The target is an HPF/RaiA family ribosome-associated protein from Planctomycetaceae bacterium.

Target sequence: MKINVHIDSSISSSASDLIHRRCSFAFSRFESSIDEVFVTLTDENGPRGGESIRCVVRIQISKRPDIIIHEQCDTFERAVGIAIERAAHQVARKINRRGFANATLRRGFIPTGIEAVPA

Starting nanobody, the first reference, with residues numbered straight along the chain: QVQLQESGGGLVQAGGSLRLSCAASGTLGGFTIMGWYRQAPGKERELVASILNGDGAIYADSVKGRFTISRDNAKNTVYLQMNSLKPEDTAVYYCAVEDFDRSWWSRIERYWGQGTQVTVSS

A model of the two together, with the target as the first chain:
Amino acid sequence: MKINVHIDSSISSSASDLIHRRCSFAFSRFESSIDEVFVTLTDENGPRGGESIRCVVRIQISKRPDIIIHEQCDTFERAVGIAIERAAHQVARKINRRGFANATLRRGFIPTGIEAVPA
Amino acid sequence: QVQLQESGGGLVQAGGSLRLSCAASGTLGGFTIMGWYRQAPGKERELVASILNGDGAIYADSVKGRFTISRDNAKNTVYLQMNSLKPEDTAVYYCAVEDFDRSWWSRIERYWGQGTQVTVSS
Repeated sequence: MKINVHIDSSISSSASDLIHRRCSFAFSRFESSIDEVFVTLTDENGPRGGESIRCVVRIQISKRPDIIIHEQCDTFERAVGIAIERAAHQVARKINRRGFANATLRRGFIPTGIEAVPA
Repeated sequence: QVQLQESGGGLVQAGGSLRLSCAASGTLGGFTIMGWYRQAPGKERELVASILNGDGAIYADSVKGRFTISRDNAKNTVYLQMNSLKPEDTAVYYCAVEDFDRSWWSRIERYWGQGTQVTVSS
């Protein structure tokens, strides 16, 4: 899983470490399904502050449409945390739905175990 | 290049409604974020609402339940339906479009409209 990070120059460089740690924690169990993770932090108001930090998370899942989440908060910590959490939830839902749908479509039944389990 | 054309602002009484439109002309890439920002006199520009390709909308707390963002992807147009307007909503409203592609880091473009005045009288 490749993690790509872009951060506006007005945002603390410590945001990169936070993003890498949060992505590793949130997405490591999906590593075989995720090709790339893109995280972009932008400061919409520059040095003036306010609820101006936007985090965009894009996740490329093999042979599936991308998952894209955006959040905007007053701090980069909140924007990153919420965006990555929502993205991980969406990944989990998409992967679980894909696995169930694929098994159902291939066999049309749900046995248990490989000697008795659906293909 | 992308050009933005905003419309739908004006003067309205408190409790009334307005609908803002912003049409993007030109070529956009694969994924876009469209949104509305506002700036009142003496205040910083703030996000009002932002929307992905037809879902995934976010709203400022001050407008949740009153404003609805939507978009028409065929027309590259974003809308802001503003209901239950308050004098505190008086501001210049700006359309913003952010264009993404598969190499989105080196290719993120952000476009701003000229702004449209919304004035809510008591």

The structures and binding effects described here are plausible, but all of them are computed predictions, not measurements.

Sort p.Glu98Asp, a swap in the binder's CDR3 loop, into one of three bins: stronger binder, weaker binder, or no change. Stronger binder, by prediction. In the reference, the binder's Glu98 forms a salt bridge with the target's Arg54 while sitting uncomfortably near another acid, the target's Glu44. Asp98 keeps both relationships, because it carries the same negative charge on a shorter side chain. Elsewhere, the binder's Trp105 loses its packing against the target's His6. Nothing in these contacts accounts for the gain, so the reason stays open. The mutant becomes the new reference, and Asp98 is carried forward.

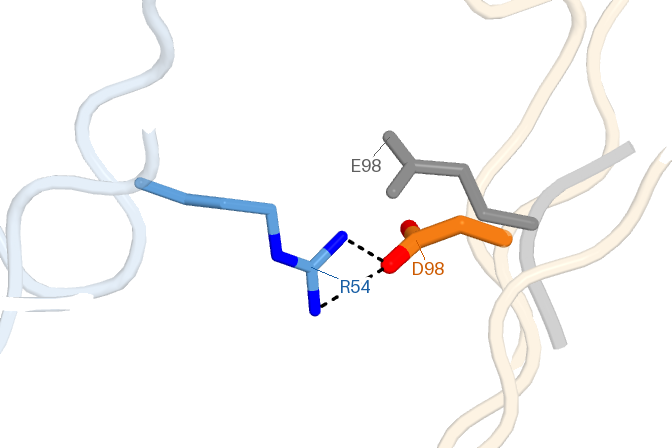
The p.Glu98Asp swap, with the old side chain in gray, the new one in orange and the target's Arg54 in blue. These views use one predicted model apiece and draw its polar contacts as dashes; a bond that most other predictions lack is treated as absent in the text.

Would p.Ile58Asn, in the binder's CDR2, likely compromise the hold of the binder on the target? Yes, and the predicted loss is large. Ile58 lies against the target's His70, Glu71 and Gln72, offering them a greasy surface. With Asn58 the model no longer settles on a reliable placement for the binder, so no new contacts can be trusted. A likely reason is polarity: asparagine is a poor replacement for a hydrophobic side chain that works by packing. The reference keeps Ile58.

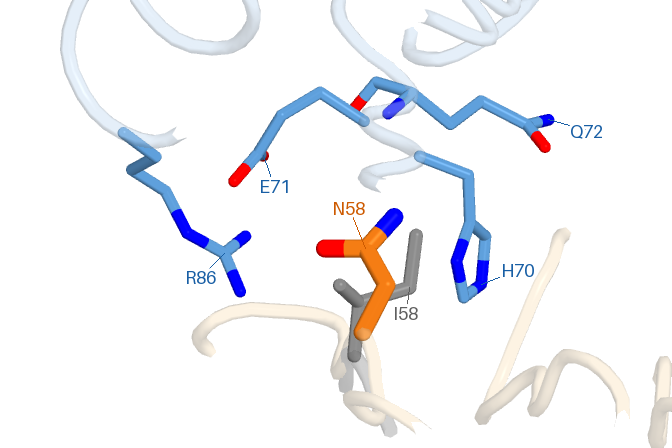
The p.Ile58Asn swap, shown with the target's His70, Glu71, Gln72 and Arg86.

Rate p.Ile51Thr, also in CDR2, as positive, negative, or null for affinity. Negative, most likely, according to the model. Ile51 only grazes the target's His70, and Thr51 does the same. The binder's Trp105 even regains packing on the target's His6, yet the mutant still ranks below the reference. The contacts with the target therefore don't explain the loss. Threonine is more polar than isoleucine, which may matter within the binder itself, but that is a guess. Ile51 stays.

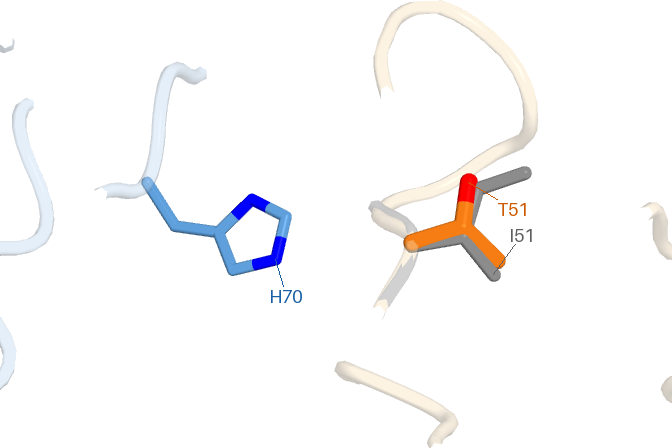
The p.Ile51Thr swap beside the target's His70, with the old binder laid onto the new pose.

I'm planning to introduce p.Ser50Leu, one position earlier in CDR2. What happens to binding? It is predicted to decrease, and by a lot. Ser50 is small and polar; it hydrogen-bonds to the target's His70 and also packs against it. Once leucine takes its place, the predicted pose becomes unreliable. Leucine's side chain cannot form a hydrogen bond and is much bulkier than serine's, and either property could plausibly be the problem. The reference goes on with Ser50.

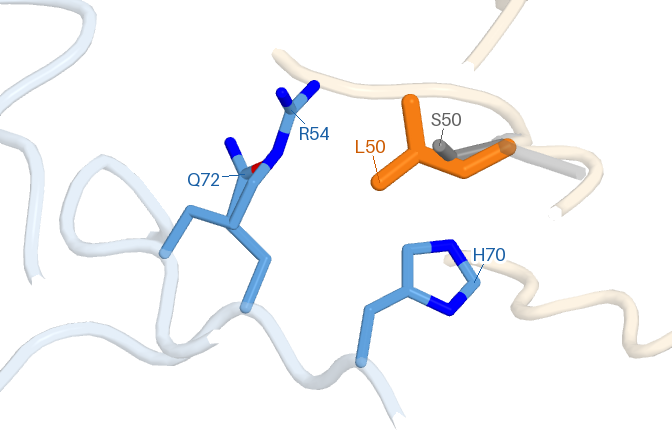
The p.Ser50Leu swap near the target's Arg54, His70 and Gln72, with the mutant laid onto the earlier design's pose.

Sort p.Ile33Leu, in the binder's CDR1, into one of the three bins: stronger, weaker, or unchanged. Weaker binder, the prediction says. Ile33 packs on the target's Arg54 and His70, and Leu33 packs on the same two residues. The side chains are equally greasy and contain the same atoms, differing only in where they branch. That leaves shape as a possible cause, though the listed contacts show no difference that would confirm it. Ile33 remains in the reference.

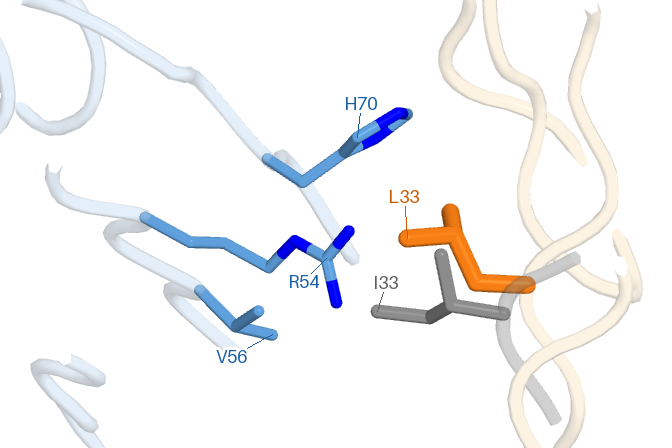
The p.Ile33Leu swap, with the target's Arg54, Val56 and His70 drawn.

Would p.Trp104Arg, in CDR3, likely compromise the binder's hold? Yes, it is expected to. Trp104 does little in the reference pose, just brushing the target's Phe38. With Arg104, the model finds no placement it can stand behind, so its contacts can't be read. One possible reason is charge: the target already presents arginines here, including Arg54 and Arg58, and another positive side chain may be unwelcome. The mutant is set aside and Trp104 stays.

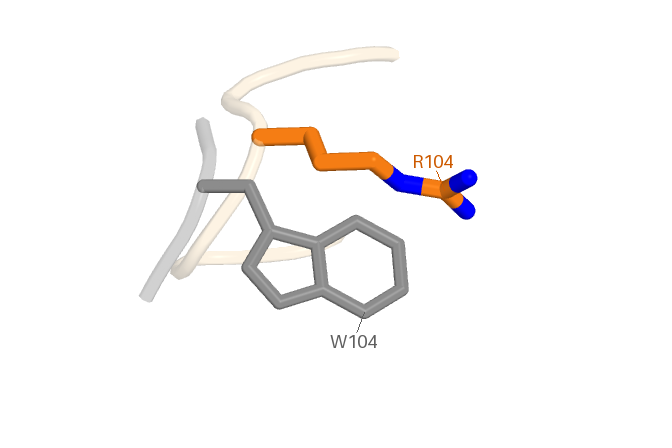
The p.Trp104Arg swap, with no target residue close enough to be drawn.

Rate p.Phe100Tyr, another CDR3 swap, as positive, negative, or null for affinity. Positive, most likely, in the model's view. Phe100 lightly touches the target's Val56. Tyr100 instead makes a hydrogen bond to the target's Arg54, the same residue that Asp98 already engages through a salt bridge. Tyrosine is essentially phenylalanine plus a hydroxyl group, so the added polar group is the natural candidate for the improvement. The reference now carries Tyr100 alongside Asp98.

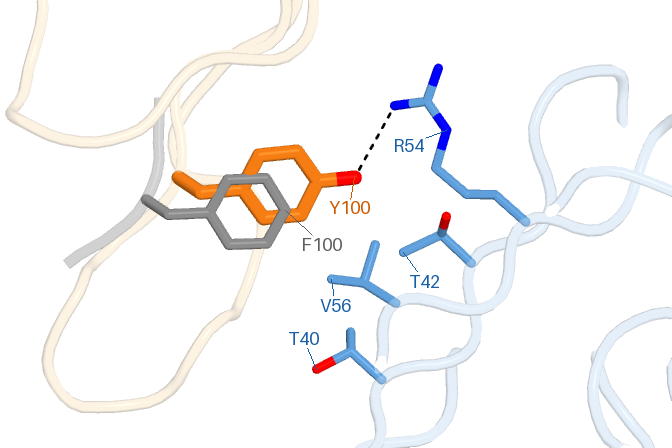
The p.Phe100Tyr swap, shown with the target's Thr40, Thr42, Arg54 and Val56.

I'm planning to introduce p.Phe31Ile in CDR1. What happens to binding? Predicted binding decreases. Phe31 packs on the target's Ile68, and Ile31 still does. The differences appear next door: the binder's Ser50 and Leu52 both lose their packing on the target's His70. Isoleucine is hydrophobic too, but it is smaller and lacks the aromatic ring, so it may support this part of the interface less well. Phe31 holds its place in the reference.

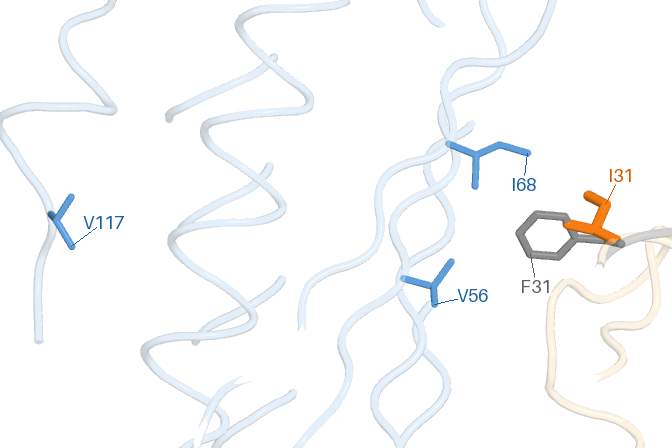
The p.Phe31Ile swap, with the target's Val56, Ile68 and Val117 drawn.

Back in CDR2, sort p.Ile51Leu into a bin: stronger binder, weaker binder, or no change. Weaker binder, and the predicted drop is large. Like Ile51, Leu51 merely grazes the target's His70. Meanwhile the binder's Ser50 loses its packing on His70, and the binder's Arg107 is no longer held near the target's Arg54, a pairing of like charges that should be no loss. Leucine is as greasy as isoleucine, so hydrophobicity alone evidently isn't enough at this position; side-chain shape may count as well. The reference retains Ile51.

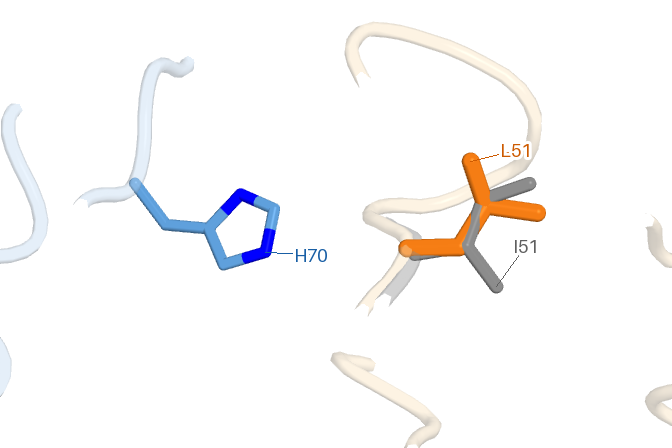
The p.Ile51Leu swap beside the target's His70.

Would p.Arg107Lys and p.Arg110Lys, introduced together in CDR3, likely compromise the hold of the binder on the target? Unlikely; the hold is predicted to tighten. Both arginines form salt bridges with the target's Glu44 while lying near the like-charged Arg54. Both lysines preserve that arrangement, since the positive charge is unchanged, and Lys107 also packs on the target's Thr42. Elsewhere, the binder's Arg45 comes close to the target's Arg48, which looks unhelpful. The extra packing may contribute to the gain, but neither swap is tested alone, so the credit can't be divided. Both lysines enter the reference.

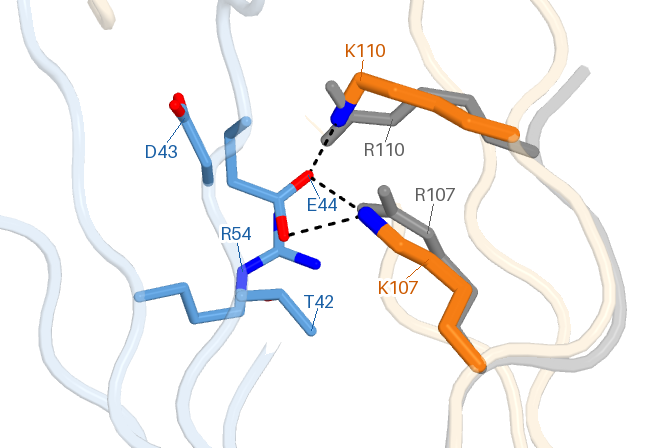
The p.Arg107Lys and p.Arg110Lys swaps, shown with the target's Thr42, Asp43, Glu44 and Arg54.

Rate p.Thr32Asn, in CDR1, as positive, negative, or null for affinity. Null, most likely: the model places the mutant about level with the reference. Neither Thr32 nor Asn32 has a lasting contact with the target. One hydrogen bond does change hands, as the binder's Ser50 gains one to the target's Arg54 while Tyr100 loses its own to the same residue. A polar side chain replacing another polar side chain away from the target could reasonably make little difference. With no gain to keep, the reference retains Thr32.

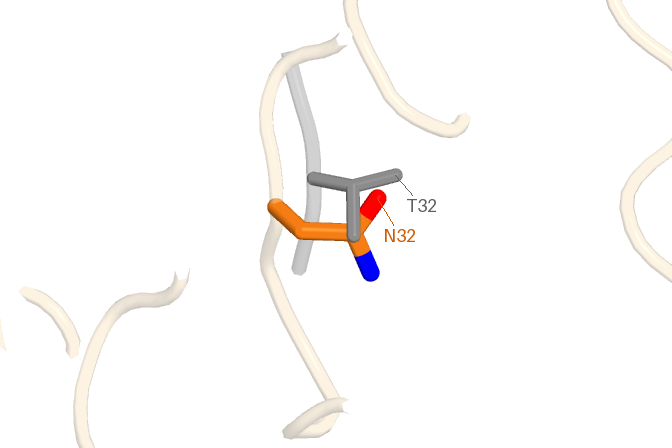
The p.Thr32Asn swap, with no target residue close enough to be drawn.

I'm planning to introduce p.Tyr100Phe, which restores the starting residue in the present reference. What happens to binding? Predicted binding goes down. Tyr100's hydrogen bond to the target's Arg54 disappears, leaving Phe100 with only glancing touches on the target's Thr40 and Val56. The binder's Lys107 also loses its packing on Thr42 and its salt bridge with Glu44. This fits the earlier swap in the opposite direction, and again the hydroxyl group is the likely key. Tyr100 stays.

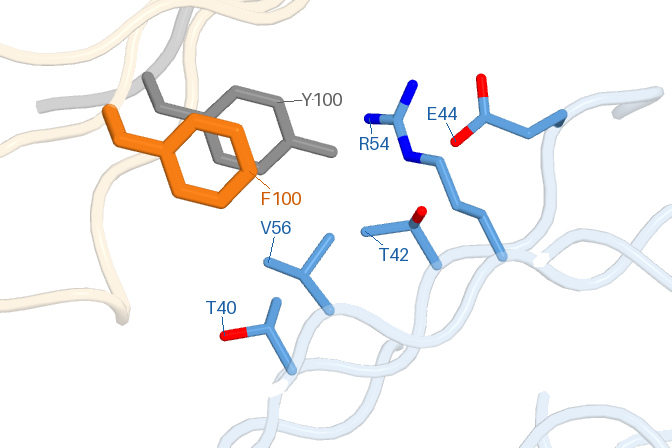
The p.Tyr100Phe swap, with the target's Thr40, Thr42, Glu44, Arg54 and Val56 drawn.

Sort p.Ile33Thr, in CDR1, into one of three bins: stronger, weaker, or no change. Weaker binder, with a large predicted loss. Ile33's packing on the target's Arg54 and His70 gives way to a hydrogen bond from Thr33 to Arg54. Around it, the binder's Ser50 trades its contacts with His70 for a hydrogen bond to Arg54, Tyr100 loses its own bond to Arg54, and the backbone of the binder's Gly56 picks up one to His70. New polar contacts apparently don't make up for a lost hydrophobic side chain here. The reference keeps Ile33.

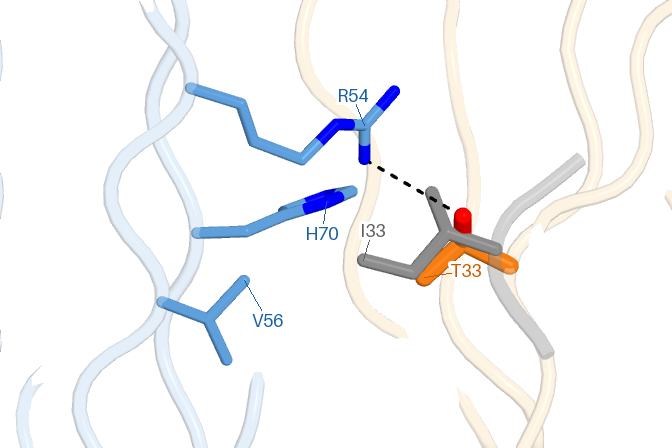
The p.Ile33Thr swap near the target's Arg54, Val56 and His70.

Would p.Asp98Tyr, in CDR3, likely compromise the hold? Yes, severely, if the model is right. Asp98's salt bridge with the target's Arg54 is gone; Tyr98 instead packs on and hydrogen-bonds to the target's Glu44. The binder's Tyr37 and Ser50 gain hydrogen bonds to Arg54, and Lys110 gains a salt bridge with the target's Asp8. Against that, Ser50 gives up His70 and Tyr100 gives up Arg54. Losing the negative charge opposite Arg54 is the simplest explanation. Asp98 remains.

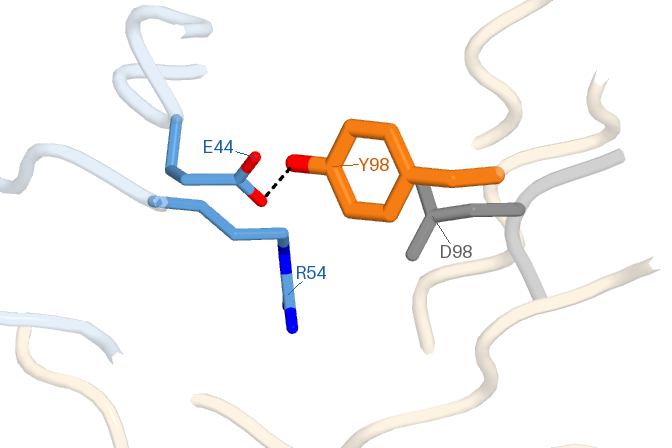
The p.Asp98Tyr swap, shown with the target's Glu44 and Arg54.

Rate p.Ser50Asn, in CDR2, as positive, negative, or null for affinity. Negative, most likely, by the model's estimate. Ser50 hydrogen-bonds to and packs on the target's His70, whereas Asn50 hydrogen-bonds to the target's Gln72. The backbone of the binder's Gly56 now bonds to His70, the binder's Ile58 loses its packing on Gln72, and Arg45 moves out of the target's Arg48's way. Asparagine is polar like serine but larger, so size may be what matters here. The reference holds on to Ser50.

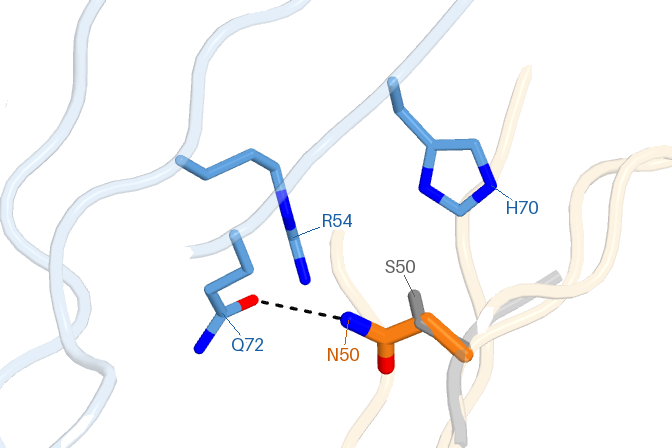
The p.Ser50Asn swap, with the target's Arg54, His70 and Gln72 drawn.

I'm planning to introduce p.Trp104Ser in CDR3. What happens to binding? It is predicted to increase. In the present reference, Trp104 packs on the target's Arg58 and Ile68. Ser104 gives up that packing, but its backbone hydrogen-bonds to the target's His6. The binder's Tyr100 now packs on Val56, and the backbone of the binder's Arg102 hydrogen-bonds to Arg58. The small, uncharged serine may simply leave room for these contacts, though that is an inference. Ser104 joins the reference.

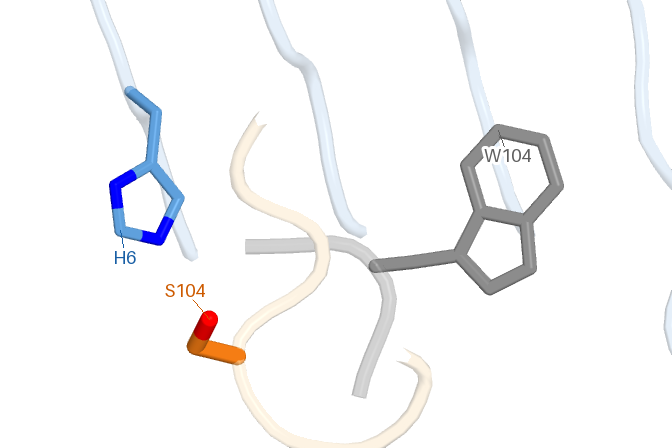
The p.Trp104Ser swap near the target's His6, with the old binder laid onto the new pose.

That mutant is the best design overall, and its predicted advantage over the starting nanobody is large. It carries p.Glu98Asp, p.Phe100Tyr, p.Trp104Ser, p.Arg107Lys and p.Arg110Lys.

Final sequence: QVQLQESGGGLVQAGGSLRLSCAASGTLGGFTIMGWYRQAPGKERELVASILNGDGAIYADSVKGRFTISRDNAKNTVYLQMNSLKPEDTAVYYCAVDDYDRSSWSKIEKYWGQGTQVTVSS

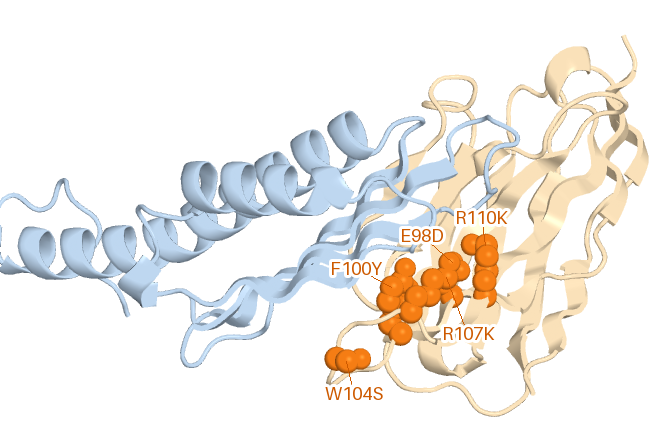
The whole final complex, with the target in pale blue, the binder in pale orange, and the side chains that differ from the start as orange spheres.

What does this target want from a binder? The predictions favor a greasy patch beside a charged one. Against the target's Ile68 and His70, they favor aromatic Phe31 and isoleucine at positions 33 and 58. Leucine is a poorer fit at 33, and polar replacements at 33 or 58 cost much more. Ile51 hardly touches the target, yet both swaps there hurt. Position 50 favors a side chain that is both small and polar: leucine and asparagine each fall short.

Around the target's Arg54 and Glu44, the predictions favor a short acid at 98, a tyrosine at 100 for its hydroxyl group, and lysines at 107 and 110, although those two are only tested as a pair. At 104, small serine is preferred to tryptophan, while arginine does worse. Trp105, with its broad packing on Phe38, Val56, Arg58 and Ile68, also appears important, but no swap tests it. The main things to avoid are polar groups in the greasy patch, bulk at position 50, and the loss of the negative charge that faces Arg54.